Student: The target is a type II toxin-antitoxin system Phd/YefM family antitoxin from Pantoea.

Target sequence: MNTVNSRAARDTWAATLDAALVEPIEVTRNGGKESVVMLSKSEFESLKRIQLEKDMDYILDRHANTFKALADR

Starting nanobody: QVQLVESGGGLVQAGGSLRLSCAVSGRTSSIIQMGWFRQAPGKEREFVATILGYGDRTLYADSVKGRFTISRDTAKNMVFLQMNSLKIEDTALYYCAVNREISLDISTSPSAYDYWGQGTQVTVSS

All structures and binding outcomes here are computed predictions, not measurements.

Numbering each chain sequentially, what verdict would you give the binder edit I32M?

Tutor: Unfavourable; predicted binding falls sharply. Ile32 in the binder's CDR1 rests against target Ile50, and with methionine no reliable binding arrangement emerges. That contact alone doesn't explain so large a loss. The starting design remains the reference, our best so far.

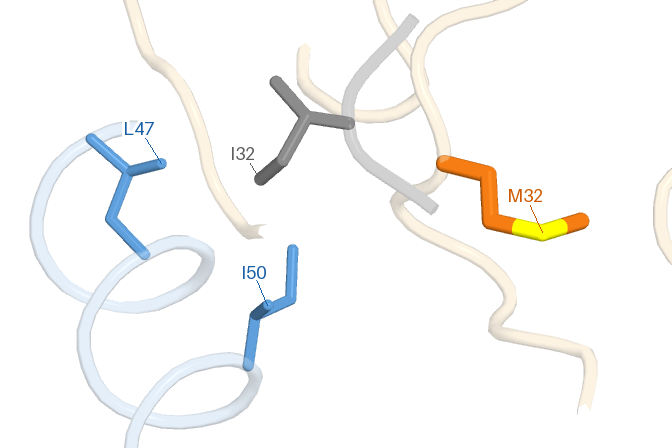
I32M is overlaid on the reference pose near target Leu47 and Ile50, with the old side chain gray, the new orange and target residues blue. These views use one predicted model apiece and draw its polar contacts as dashes; the text goes by what most predictions agree on, which may be fewer bonds.

Student: Does G53S/G55A/R100K improve affinity?

Tutor: Yes, predicted affinity improves, making this the reference. In the binder, Ser53 only grazes target Ile50, Ala55 has no lasting contact, and Lys100 keeps arginine's backbone hydrogen bond to target Lys54. The gains appear in CDR1: Ser29 and Ser30 meet target Glu53, and Ser30 hydrogen-bonds to target Asp57. No single edit can take the credit.

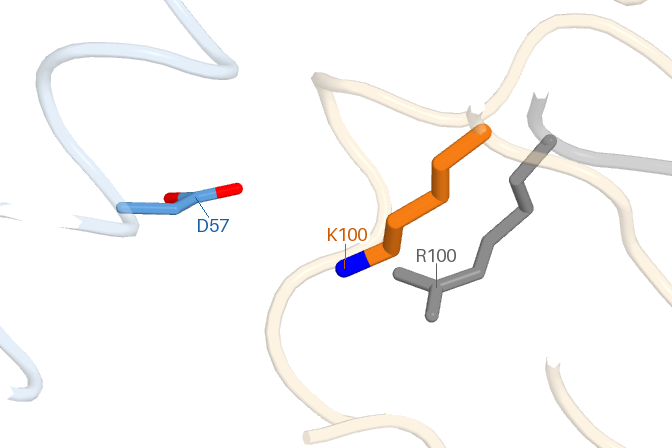
R100K is shown with target Asp57.

Student: S29R/S30H/D105L would impair recognition of the target. True?

Tutor: True, predicted recognition is impaired, so the reference stays. Binder residue 29 trades a hydrogen bond to target Glu53 for a salt bridge to Asp57, while residue 30 keeps its partners. Binder residues 105 and 57 lose hydrogen bonds to the target backbone at Met1 and Val22, which may outweigh the new bridge.

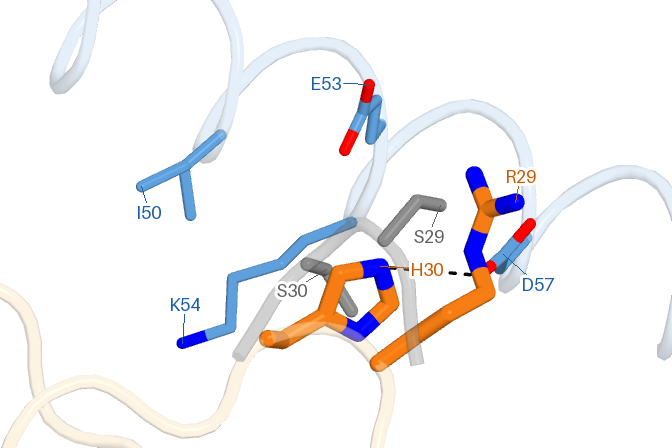
S30H and S29R are shown with target Glu53, Lys54 and Asp57.

Student: Will the target be bound less tightly after I32F?

Tutor: No, more tightly in the prediction, and I32F joins the reference. Isoleucine reached only target Ile50; phenylalanine also reaches Leu47, as binder Ile102 now does. The larger ring probably covers this hydrophobic helix face better, although binder Ser29 loses its hydrogen bond to target Glu53.

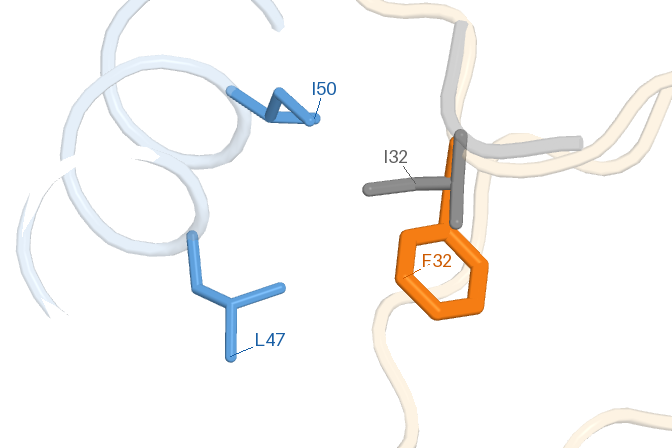
I32F is shown with target Leu47 and Ile50.

Student: What is your verdict on R27N/S30K?

Tutor: Unfavourable; computed binding drops steeply, and neither edit is kept. Binder Arg27 formed salt bridges with target Asp57 and Asp61, and binder Ser30 hydrogen-bonded to that same Asp57. The variant has no dependable placement. Short, neutral asparagine cannot replace those bridges, though either edit could be responsible.

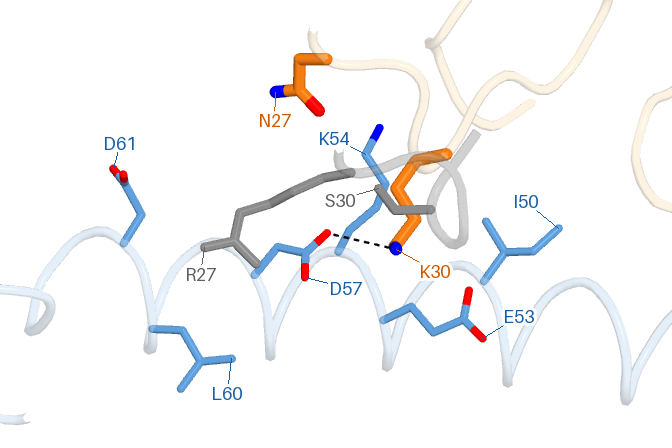
S30K and R27N are shown with target Glu53, Lys54, Asp57 and Asp61.

Student: Can you tell me whether R27N/E101Q/I102V improves affinity?

Tutor: It doesn't; predicted affinity drops greatly, and the reference stands. Besides removing binder Arg27, this neutralises CDR3's Glu101, which paired with target Lys54, and shortens its Ile102, which lay against target Leu47, Ile50 and Gln51. No convincing complex emerges, and the three effects can't be separated.

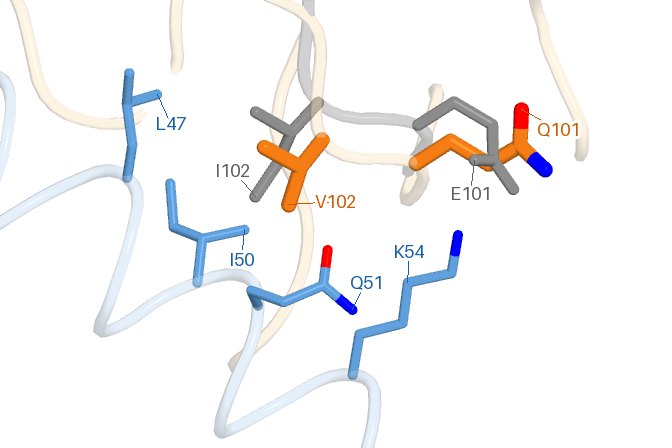
I102V and E101Q are overlaid on the reference pose near target Leu47, Ile50, Gln51 and Lys54.

Student: Is it true that S29Y/Y54F/D105S would impair recognition?

Tutor: True, severely so in the model, and the edits are dropped. Binder Tyr29 adds a hydrogen bond to target Asp57, and binder Ser105 one to the backbone of target Met1. In CDR2, Phe54 still lies against target Glu43, Ser46, Leu47 and Ile50, but lacks tyrosine's hydroxyl and its bond to Glu43. That loss is a plausible cause, though it isn't isolated.

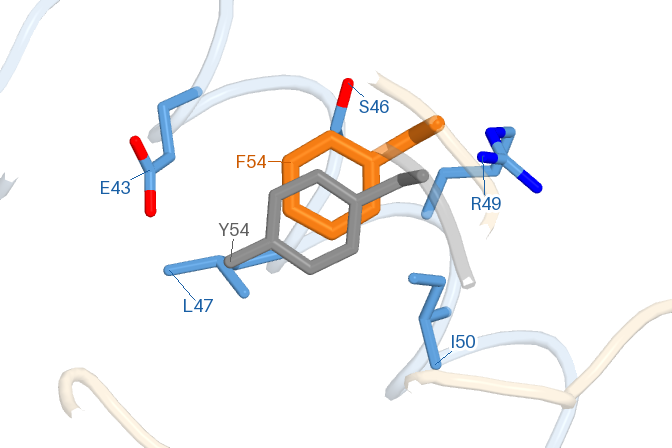
Y54F is shown with target Glu43, Ser46, Leu47 and Ile50.

Student: Will binding be less tight after R57S?

Tutor: Yes, it is predicted to be far weaker, so binder Arg57 stays. It forms a salt bridge with target Glu43, touches Glu23 and hydrogen-bonds to the backbone of Val22. Serine leaves the binder without a clear placement, suggesting that this acidic spot needs arginine's reach and charge.

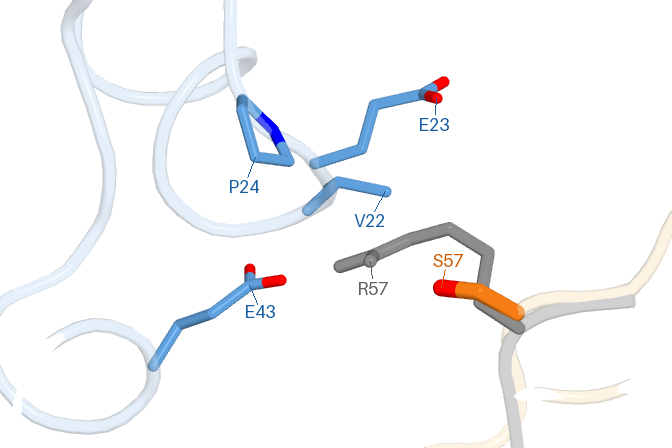
R57S is overlaid on the reference pose near target Val22, Glu23 and Glu43.

Student: How would you judge L52I/Y54N/D105E?

Tutor: Unfavourable; modelled binding falls a long way, leaving the reference unchanged. Binder Leu52 and Asp105 only brushed target Glu43 and Met1, respectively, whereas binder Tyr54 lay across the helix. Losing that ring is the natural suspect, but there is no trustworthy new arrangement to inspect.

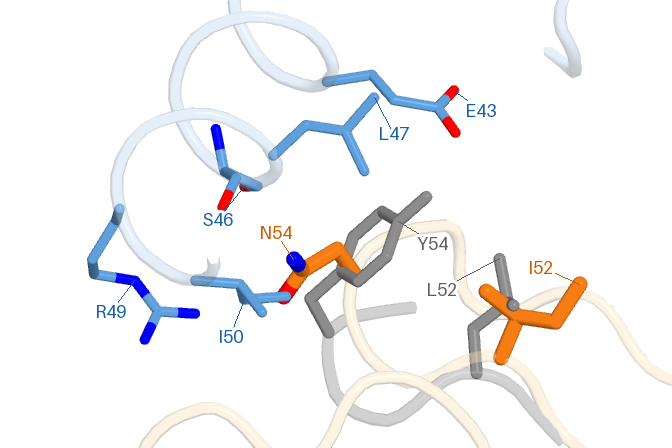
Y54N and L52I are overlaid on the reference pose near target Glu43, Ser46, Leu47 and Ile50.

Student: Does F32M/D105S raise affinity?

Tutor: No, predicted affinity is about steady, and the reference holds. Binder Met32 touches target Leu47 and Ile50 as phenylalanine did, and binder residue 105 still hardly meets target Met1. Methionine fared badly in the first trial, so its effect apparently depends on the surrounding sequence.

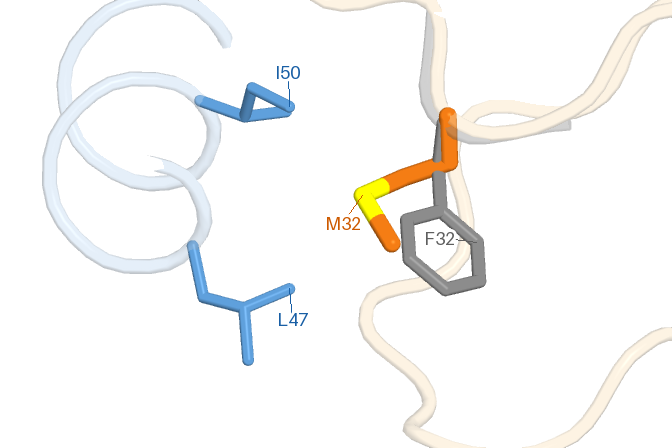
F32M is shown with target Leu47 and Ile50.

Student: N99D/D105S would impair recognition. True?

Tutor: Not true; predicted recognition improves, and this becomes the reference. Binder residue 99 has no stable target contact before or after, and residue 105 still just skims target Met1. The pair moves a negative charge within CDR3, but the contacts don't explain the gain.

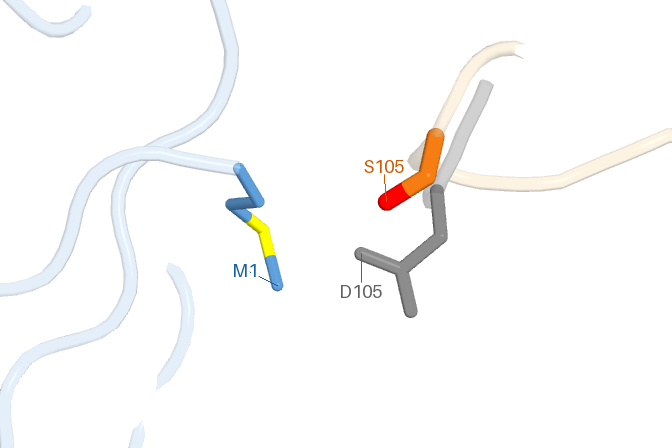
D105S is shown with target Met1.

Student: Will the target be held less tightly after F32L/S53V?

Tutor: Yes, much less tightly by prediction, so neither is adopted. Binder Phe32 sat against target Leu47, while leucine only grazes Leu47 and Ile50. Binder Val53 loses serine's faint touch on target Ile50, and binder Lys100 and Ile102 lose packing against target Lys54 and Leu47. Poorer coverage of the helix may be the cost.

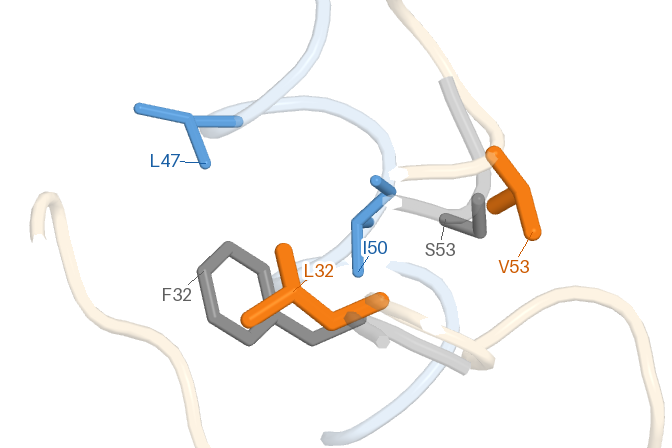
F32L and S53V are shown with target Leu47 and Ile50.

Student: What verdict does R27E/Y54M/R57I get?

Tutor: Unfavourable; expected binding plunges, and the reference is retained. In the binder, residue 27 turns negative where it paired with target Asp57 and Asp61, while residues 54 and 57 lose the groups that bonded to target Glu43. No credible complex results, plausibly through charge repulsion and lost polar bonds together.

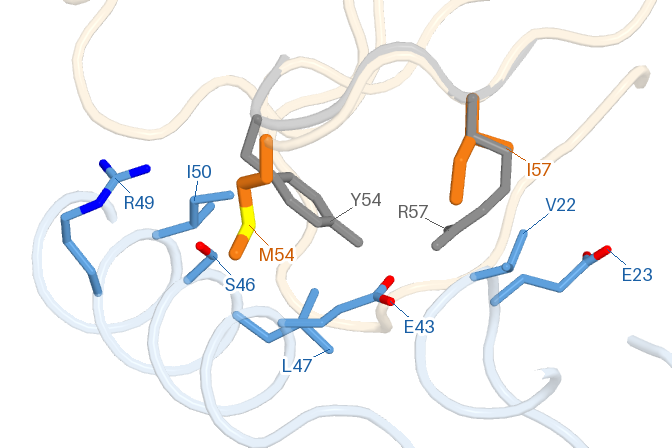
Y54M and R57I are overlaid on the reference pose near target Val22, Glu23, Glu43 and Leu47.

Student: Does L52Y improve affinity?

Tutor: No, computed affinity drops heavily, so binder Leu52 stays. It scarcely contacts target Glu43, yet tyrosine leaves the binding arrangement uncertain. The bulky ring might disturb the neighbouring CDR2 residues, but the contacts don't establish that.

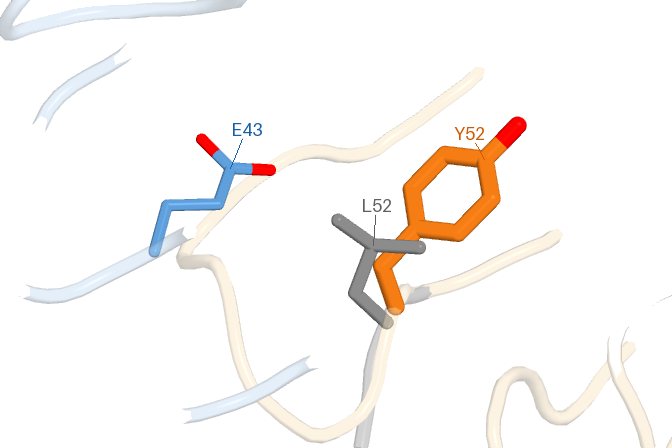
L52Y is overlaid on the reference pose near target Glu43.

Student: True or false: F32A/M34L would impair recognition?

Tutor: True, predicted recognition suffers greatly, and the reference stays. Binder Ala32 loses the ring's contact with target Leu47, and binder residue 34 has no steady contact either way. Binder Tyr54 also loses its hydrogen bond to target Glu43, and binder Lys100 its packing against target Lys54. Removing the ring may loosen the wider interface, though M34L could contribute.

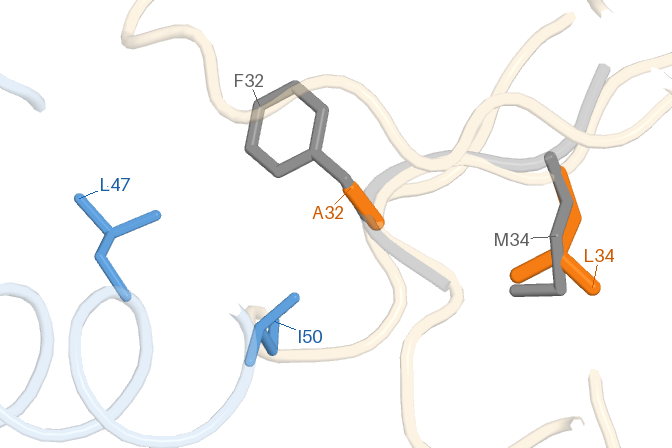
F32A and M34L are shown with target Leu47 and Ile50.

Student: Will the target be bound less tightly after R27N/Y54F?

Tutor: Yes, far less tightly in the model, so both are discarded. The binder gives up the charge that paired with target Asp57 and Asp61 and the hydroxyl that bonded to target Glu43, and can't be placed reliably. Both edits appeared in earlier setbacks, but neither alone.

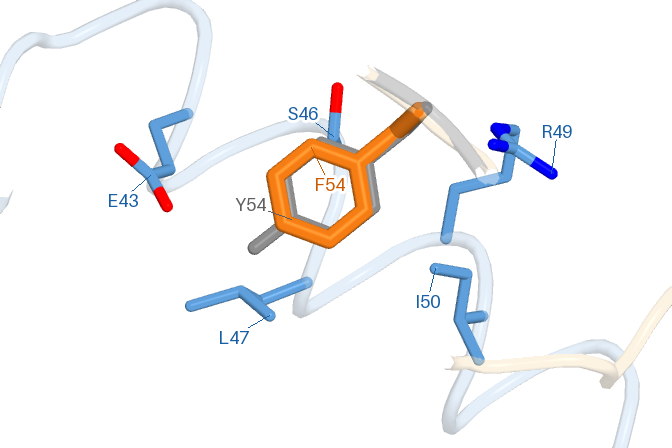
Y54F is overlaid on the reference pose near target Glu43, Ser46, Leu47 and Ile50.

Student: Which design is best overall?

Tutor: The one carrying I32F/G53S/G55A/N99D/R100K/D105S. Its predicted binding is far better than the starting design's, with moderate confidence in the interface.

Its sequence: QVQLVESGGGLVQAGGSLRLSCAVSGRTSSIFQMGWFRQAPGKEREFVATILSYADRTLYADSVKGRFTISRDTAKNMVFLQMNSLKIEDTALYYCAVDKEISLSISTSPSAYDYWGQGTQVTVSS

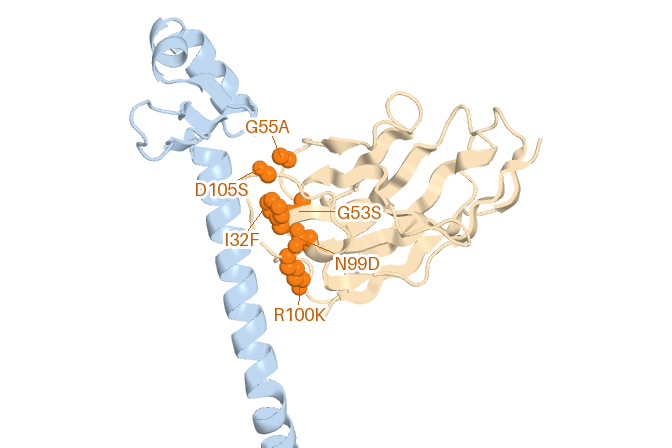
The whole complex shows the target in pale blue and the binder in pale orange, with side chains changed from the start as orange spheres.

Student: What does this target want from a binder?

Tutor: The predictions favour hydrophobic cover for its helix, flanked by matching charges. Binder Phe32, Tyr54 and Ile102 together cover target Leu47 and Ile50, while binder Leu104 rests on target Pro24 and Val37. Target Glu43 is suited by a long cation at binder position 57 and a tyrosine hydroxyl at 54. Further along, binder Arg27 pairs with target Asp57 and Asp61, binder Lys100 and Ser30 also engage that Asp57, and binder Glu101 pairs with target Lys54.

They disfavour serine at binder position 57 and tyrosine at 52. On the less direct evidence of combined edits, they also argue against removing the positive charge at 27, replacing Tyr54, or shrinking Phe32 to leucine or alanine.